# A nanobody against a cytochrome c domain-containing protein

Target, a cytochrome c domain-containing protein from Oceanospirillales: MRKHCFFTASWLTLMVVGHAMAEDRPFSSDTPQLEDGKRVYRQYCASCHGTQGEGMPNWEEQNALGELPAPPHGPEGHTWKHSDAMLYRIIAEGWRDPWNKTDRLTMPAYQEVLAPSEIRDVVNYLKTLWTQEQRRHQADESIENPFPIQTGIPPE

Starting nanobody, numbered sequentially along the chain: EVQLVESGGGLVQPGGSLTLSCAASGSISSLKDLAWYRQAPGKKRELVAGIDSKGRTYYMDSVKGRFTISRDNAKNSVYLQMNSLRAEDTAVYYCAANPWRGDPFPDYWGQGTLVTVSS

The two are predicted to dock like this:
């Protein structure tokens, strides 16, 4: 049977986020923001996308319900193709592939569960899974489509 | 790298028909999702119809039953048969292709072909 992402309301979510949140996009595994992003990924994302971002088996084929499984987030998938604004929106608002035979959000919306900074942190964590060339491509895509809160202008 | 070129747009009366064609510069057999999008003036671009490598199809609700997408891998071509055209179908139509299934943004886009439905 297919497994859906599930939400866990964690009482132990520490909201120590009063720091300067200037986004540091360079690849670094020791920043506090990357540790927060890794924690968010393990808690909310890994059950569907895999602990290493490997996605579901047979992710390119519709399952028995006619739904596409969770894709990988590593180099073999397509996550690295998309701007910061796009990745933020998909996590915040959820996504339903138009090819799915059901009308549910097979990627659930997280805007009521994750703070904006946590969504940014997990997107920045995903970048640690990509090659250097893929990170450069994604950074170029983000020049005109940055994270929405950082500009004060909503993405279109 | 694949280049996509649309043709077949034009001016047509309501109730009329058009066939849009999209020729690819290379093989489309490795492309998982092929689609037609459209963009009317002042509107967001929207997915109109899609066809995957197994021939399964998708249509937006407003065109279902009137439009038919098809692909011909031997001719490296994608087609959109549009019947019973309405004024609201007026838009620039774009052919799009994606080597990835379930990717909300295709890798390859054509330049577009204008369809005007006007009485």
């Amino acid at each position: 049977m297919r497994k859906h992402c599930f939400f866990t309301a964690s009482w132990l979510t520490l909201m120590v986020v009063g720091h300067a949140m200037a986004e540091d996009r360079p690849f670094s595994s020791d920043t506090p923001q990357l540790e927060d992003g890794k924690r968010v990924y393990r808690q909310y994302c890994a059950s569907c996308h895999g602990t290493q971002g490997e996605g579901m088996p047979n992710w390119e084929e519709q399952n028995a319900l006619g739904e596409l499984p969770a894709p990988p987030h590593g180099p073999e998938g397509h996550t690295w193709k998309h701007s910061d604004a796009m990745l933020y929106r998909i996590i915040a608002e959820g996504w339903r592939d138009p090819w799915n035979k059901t009308d549910r959000l097979t990627m659930p919306a997280y805007q009521e569960v994750l703070a904006p900074s946590e969504i940014r942190d997990v997107v920045n964590y995903l970048k640690t899974l990509w090659t250097q060339e893929q990170r450069r491509h994604q950074a170029d895509e983000s020049i005109e489509n940055p994270f929405p809160i950082q500009t004060g202008i909503p993405p279109e | 790298e694949v280049q996509l070129v649309e043709s077949g747009g034009g001016l047509v009366q309501p109730g009329g028909s058009l066939t849009l064609s999209c020729a690819a510069s290379g093989s489309i057999s490795s492309l998982k999702d092929l689609a037609w999008y459209r963009q009317a003036p002042g509107k967001k671009r929207e997915l109109v119809a899609g066809i995957d490598s197994k021939g399964r199809t998708y249509y937006m609700d407003s065109v279902k039953g009137r439009f038919t997408i098809s692909r011909d891998n031997a001719k490296n071509s994608v087609y959109l048969q549009m019947n019973s055209l309405r004024a609201e179908d007026t838009a620039v139509y774009y052919c799009a292709a994606n080597p990835w299934r379930g990717d909300p943004f295709p890798d390859y886009w054509g330049q577009g072909t204008l369809v005007t439905v006007s009485s």

All structures and binding effects described here were computed, not measured.

## Round 1: Y58V+F105I

Per the model, Y58V+F105I probably raised affinity over the starting design, and the variant became the baseline. In CDR2, Tyr58 had covered target Pro98 and Trp99, whereas Val58 reached only Trp99. In CDR3, Ile105 kept phenylalanine's contact with target Met86 and added His82. Neither substitution could be credited alone.

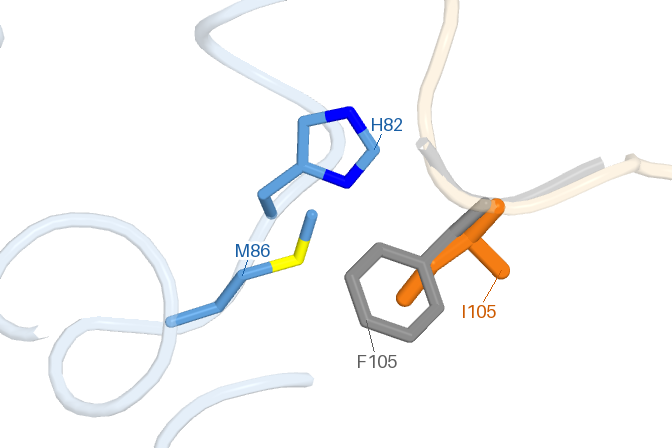
F105I is shown beside target His82 and Met86, with the old side chain gray, the new one orange and target residues blue. These views use one predicted model apiece and draw its polar contacts as dashes; the text follows the consensus of the predictions, so the two can differ.

## Round 2: D52M+V58L

D52M+V58L seemed to hurt predicted binding badly and was dropped. Both original CDR2 residues had rested against target Trp99. The variant could not be placed reliably, so crowding of that ring by longer side chains was only a possibility.

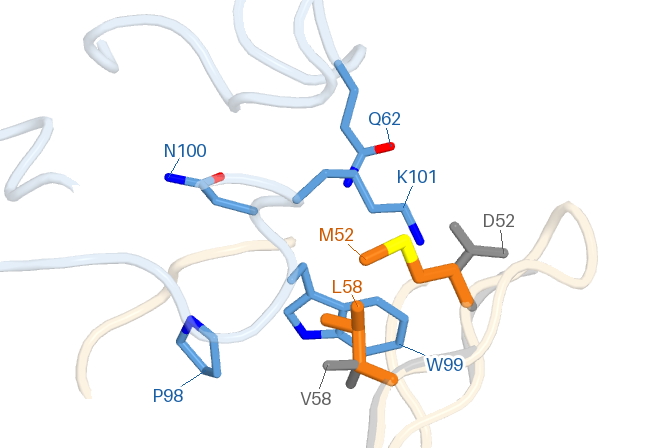
D52M+V58L is overlaid on the baseline pose near target Gln62, Pro98 and Trp99.

## Round 3: D52L+K54H

Built from the same baseline, D52L+K54H was predicted to be much the weaker binder. It removed two CDR2 charges: Asp52, beside target Trp99, and Lys54, salt-bridged to target Glu61. No dependable pose emerged to show which loss mattered.

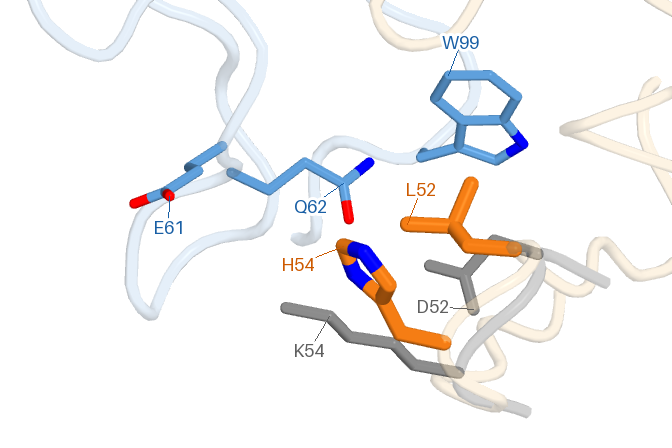
D52L+K54H is shown with target Glu61, Gln62 and Trp99.

## Round 4: D33V+W100S

D33V+W100S made the modelled nanobody far stickier toward the target, and both substitutions entered the baseline. In CDR1, Val33 met target Trp99 as aspartate had, but offered a nonpolar surface that plausibly suited the ring better. In CDR3, Trp100 had lain across target Gly77, His78, Trp80 and Lys81, while Ser100 scarcely reached the target.

Binder Arg56 also traded a salt bridge with target Glu61 for hydrogen bonds to Gln62 and Trp99, and binder Val58 reached target Pro98. Shedding the bulky tryptophan may have let the loops settle, although its effect was not isolated.

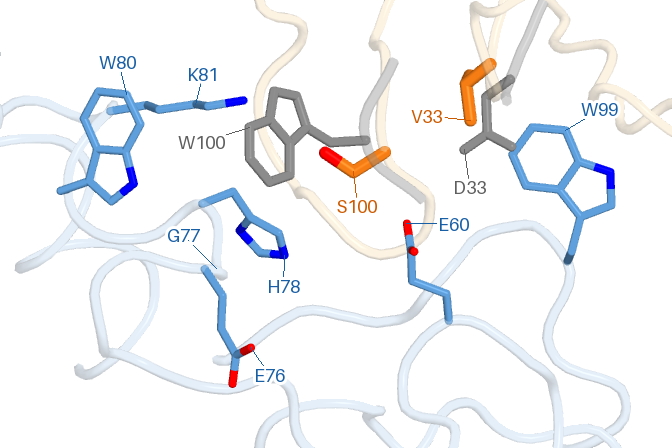
D33V+W100S is shown with target Gly77, His78, Trp80, Lys81 and Trp99.

## Round 5: K54G+R101K

With K54G+R101K, the nanobody was expected to bind far more poorly than the baseline, which stood. Gly54 gave up the salt bridge to target Glu61. In CDR3, Arg101 had paired with target Asp97, made a backbone hydrogen bond with Glu60 and leaned on Leu68 and Trp99. Lysine retained only the Trp99 contact, suggesting that positive charge alone could not replace arginine's broad guanidinium group.

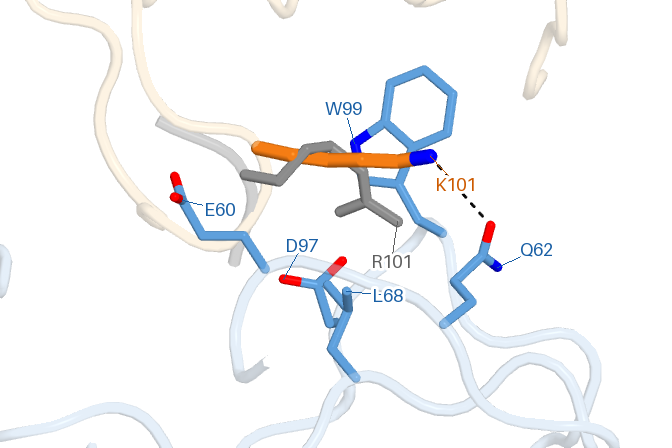
R101K is shown among target Glu60, Leu68, Asp97 and Trp99.

## Round 6: R56K+R101H

According to the model, R56K+R101H probably lowered affinity sharply. Binder Lys56 merely brushed target Gln62 and Trp99, where arginine had formed hydrogen bonds. Binder His101 still touched target Leu68 and Trp99 but lost the links to Asp97 and Glu60, as might befit a shorter, mostly neutral side chain.

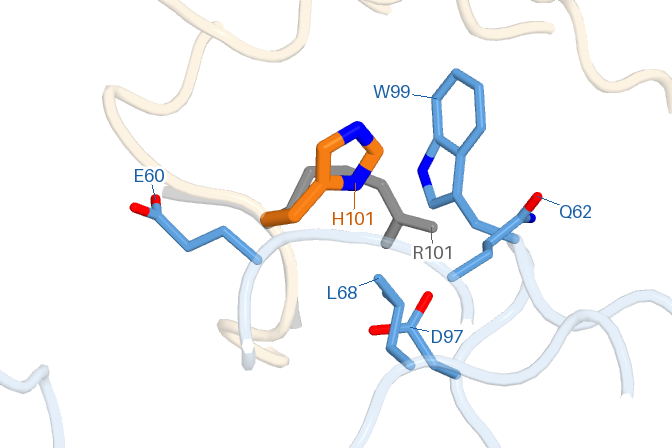
R101H is shown among target Glu60, Leu68, Asp97 and Trp99.

## Round 7: I51F+G102I

I51F+G102I appeared very harmful to computed binding. Ile51 in CDR2 had only grazed target Trp99, and Gly102 in CDR3 had skimmed target Leu68, His78 and Trp95. The variant had no trustworthy pose, but glycine may have supplied clearance or a backbone shape that isoleucine could not.

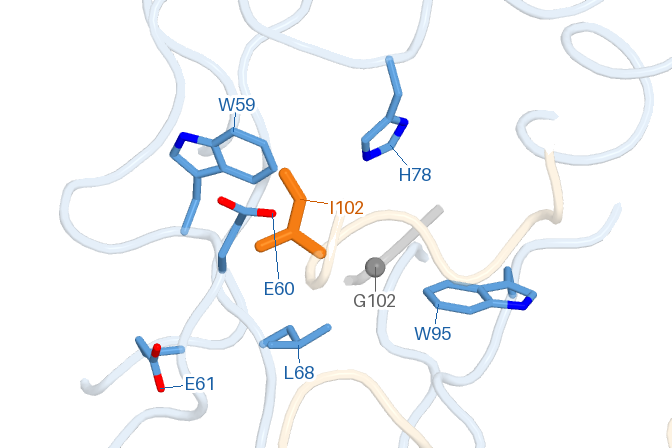
G102I is overlaid on the baseline pose near target Leu68, His78 and Trp95.

## Round 8: I51K+D52F

The I51K+D52F variant was a much weaker binder than the baseline in the predictions. Binder Lys51 found no stable partner, while Phe52 kept aspartate's contact with target Trp99 and added Gln62. The pose shifted, perhaps to accommodate the ring. Despite some new contacts, binder Arg56 and Arg101 lost their backbone hydrogen bonds with target Trp99 and Glu60, respectively.

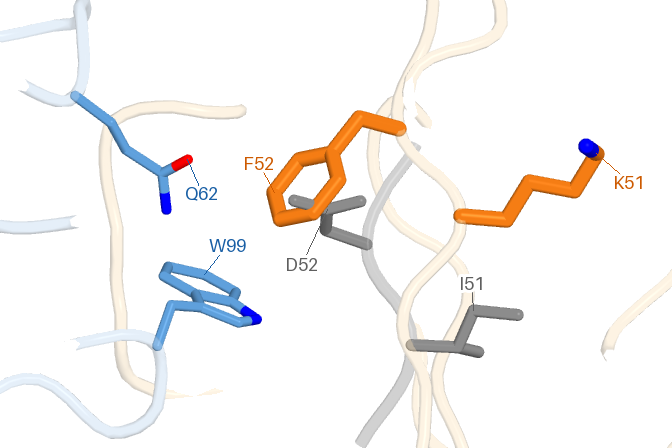
I51K+D52F is shown beside target Gln62 and Trp99.

## Round 9: V58Y+I105P

V58Y+I105P left the modelled nanobody far less sticky. Binder Val58 had touched target Pro98 and Trp99, and binder Ile105 target His82 and Met86; the new contacts could not be established. Because the starting design had accommodated Tyr58, suspicion fell mainly on proline, which restricts the backbone.

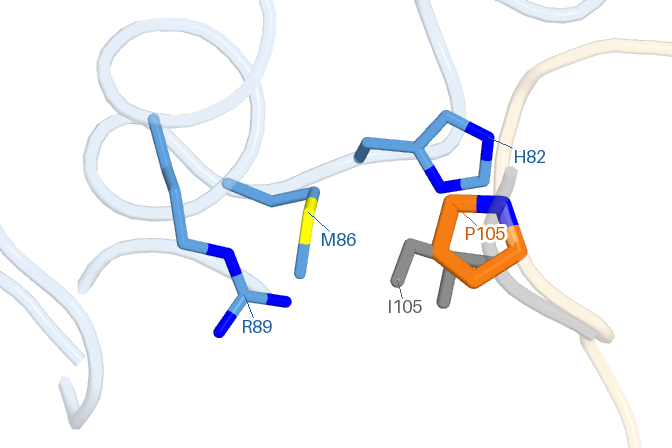
I105P is overlaid on the baseline pose near target His82, Met86 and Arg89.

## Round 10: G102E+P104S

G102E+P104S was predicted to give a far poorer binder than the baseline. It placed a charge at binder position 102 and a polar serine where Pro104 had nestled against target Ile90 and Trp95. Serine seemed ill suited to that nonpolar patch, though no reliable pose supported the inference.

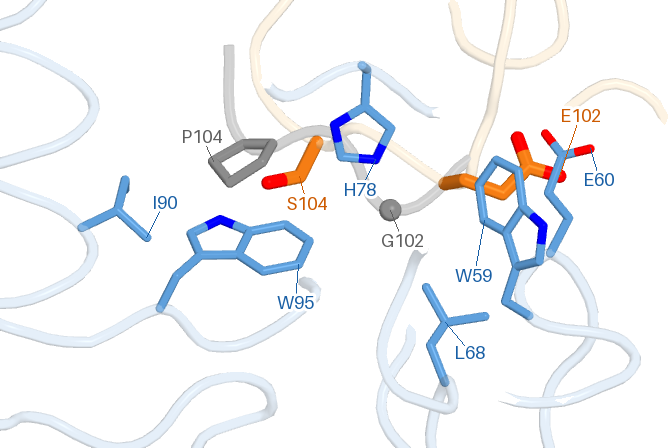
G102E+P104S is overlaid on the baseline pose near target His78, Ile90 and Trp95.

## Round 11: I51V+P104A

Per the model, I51V+P104A probably reduced affinity greatly. Binder Val51 stayed as peripheral as isoleucine, while Ala104 kept target Trp95 but lost Ile90. Binder Arg101 also lost its hydrogen bond with target Glu60, hinting that proline had both filled the patch and braced CDR3.

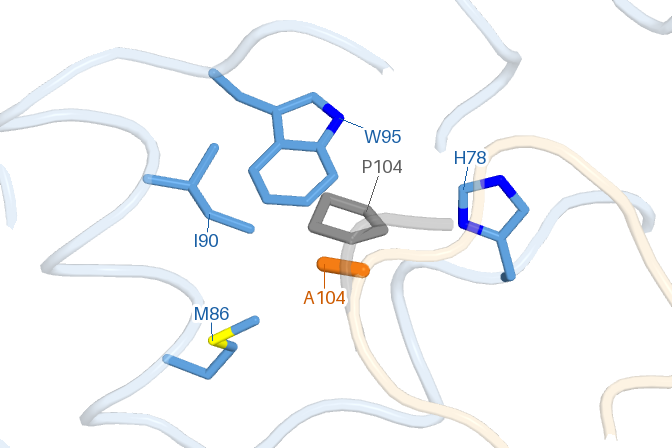
P104A is shown with target His78, Met86, Ile90 and Trp95.

## Round 12: P99D+R101L

P99D+R101L seemed to hurt predicted binding and was not kept. In CDR3, Asp99 hardly engaged target Lys81, just like the proline before it. Binder Leu101 preserved a nonpolar contact with target Leu68 but surrendered those with Glu60, Asp97 and Trp99, the likelier source of the decline.

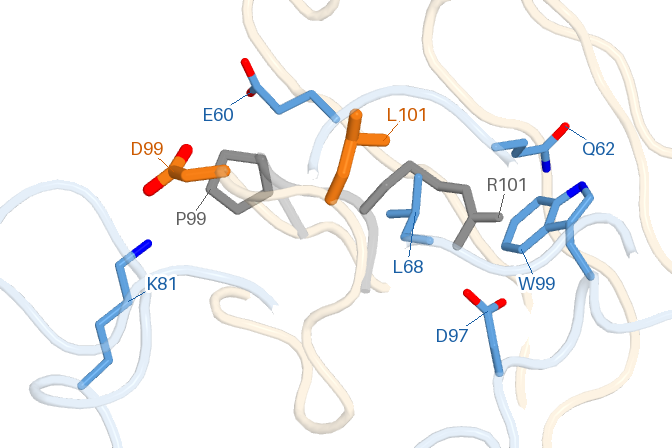
P99D+R101L is shown with target Leu68, Lys81, Asp97 and Trp99.

## Round 13: R101D+G102W

Made from the unchanged baseline, R101D+G102W was computed to be much the weaker binder. No credible pose was obtained. Binder Asp101 may have been repelled by arginine's former partners, target Asp97 and Glu60, while tryptophan demanded far more room than Gly102.

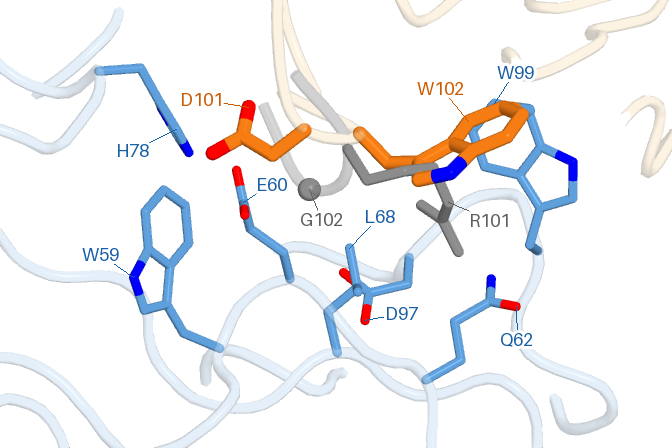
R101D+G102W is shown with target Trp59, Glu60, His78 and Asp97.

## Round 14: G102F+D103L

G102F+D103L rendered the nanobody much less sticky in the model. Binder Asp103 had sat against target His78 and His82, hydrogen-bonding to the latter as a leucine side chain cannot. With the variant's placement uncertain, that loss could not be separated from the added bulk next door.

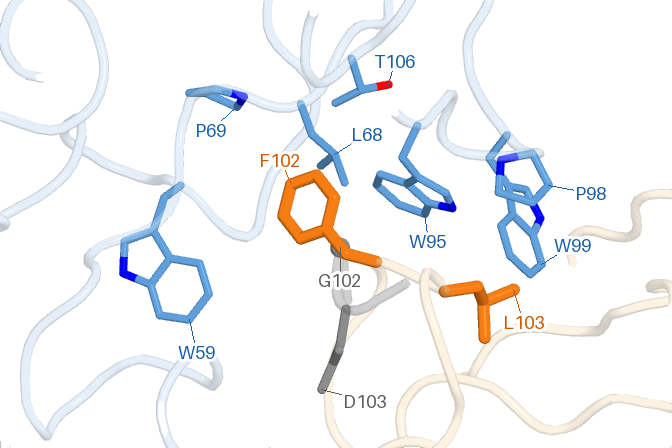
G102F+D103L is overlaid on the baseline pose near target Trp59, Leu68, Trp95 and Trp99.

## Round 15: R101Y+G102I

With R101Y+G102I, the nanobody was expected to fall far below the baseline. Binder Tyr101 touched target Gln62, Leu68 and Trp99 but lacked the Asp97 salt bridge. Binder Ile102 gained contacts with target Trp59, Glu60 and His78. These apparently did not compensate, since binder Lys54, Arg56 and Pro104 each lost an interaction too.

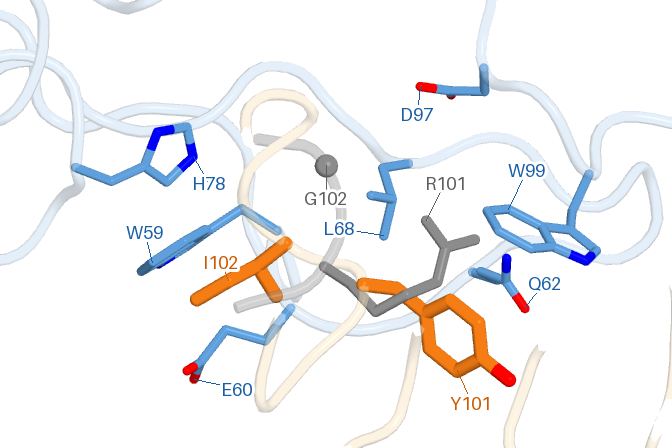
R101Y+G102I is shown with target Trp59, Glu60, Leu68, His78 and Asp97.

## Round 16: L34V+G102F

By the model's estimate, L34V+G102F probably lowered affinity steeply. Neither residue at CDR1 position 34 made lasting target contact. Binder Phe102 pressed on target Trp59 and His78, while neighboring Arg101 lost its backbone hydrogen bond with target Glu60. The contacts did not fully explain so large a drop.

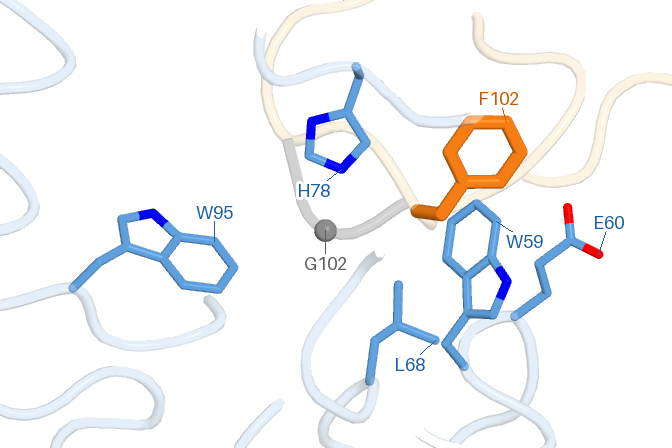
G102F is shown among target Trp59, Glu60, Leu68, His78 and Trp95.

## Round 17: P99E+I105F

P99E+I105F seemed to help predicted binding and joined the baseline. Binder Glu99 formed a salt bridge with target Lys81, which proline had scarcely touched and the shorter aspartate had missed in round 12. Binder Phe105 kept target His82 and Met86 and extended to Ile90. Either gain could have contributed.

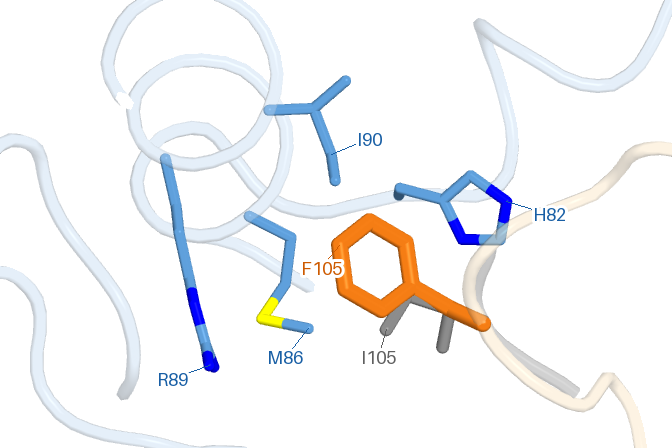
I105F is shown beside target His82, Met86, Arg89 and Ile90.

## Round 18: R56I+F105V

Built from this new baseline, R56I+F105V was predicted to be the weaker binder and was set aside. Binder Ile56 retained the backbone hydrogen bond with target Trp99 but lost the bond to Gln62. Binder Val105 held target His82 and Met86, yet seemed too short for Ile90.

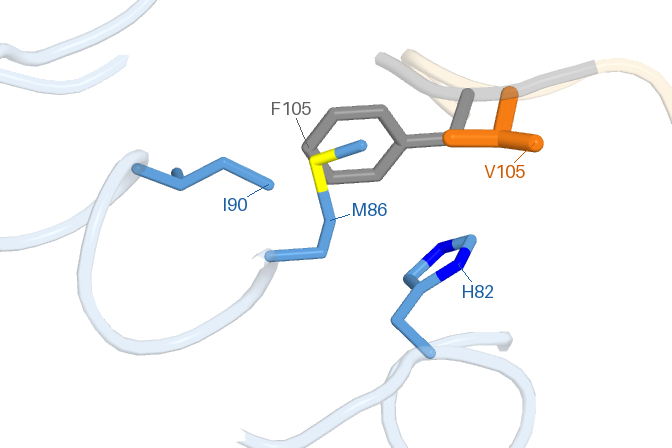
F105V is shown beside target His82, Met86 and Ile90.

## What the target wants from a binder

The best design came from round 17 and was predicted to bind far better than the start. It carried D33V+Y58V+P99E+W100S, position 105 having returned to phenylalanine.

Final sequence: EVQLVESGGGLVQPGGSLTLSCAASGSISSLKVLAWYRQAPGKKRELVAGIDSKGRTVYMDSVKGRFTISRDNAKNSVYLQMNSLRAEDTAVYYCAANESRGDPFPDYWGQGTLVTVSS

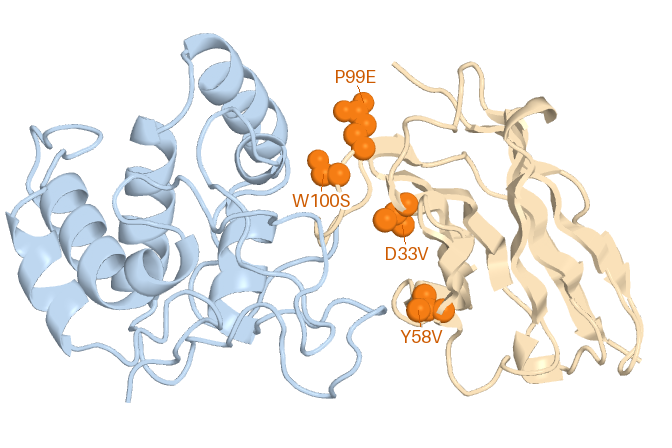
The final complex is shown with the target pale blue, the binder pale orange and side chains differing from the start as orange spheres.

The predictions favored compact binder residues around target Trp99, namely Val33, Asp52 and Val58, with framework Leu47 against target Pro98. A second nonpolar patch, target Met86, Ile90 and Trp95, suited binder Pro104 and a sizable hydrophobic residue at 105. A small serine sufficed at binder position 100.

Around these patches, the favored polar groups had both the chemistry and the reach for their partners. Binder Arg101 paired with target Asp97, binder Lys32 and Lys54 with target Glu60 and Glu61, and binder Glu99 and Asp107 with target Lys81. Binder Arg56 and Asp103 supplied hydrogen bonds to target Gln62 and His82.

The predictions disfavored every variant that replaced binder Asp52, Arg101, Gly102 or Pro104, even when new contacts appeared, and likewise those altering Ile51, Lys54 or Arg56. Since substitutions always came in pairs, these preferences remained inferences from recurring patterns.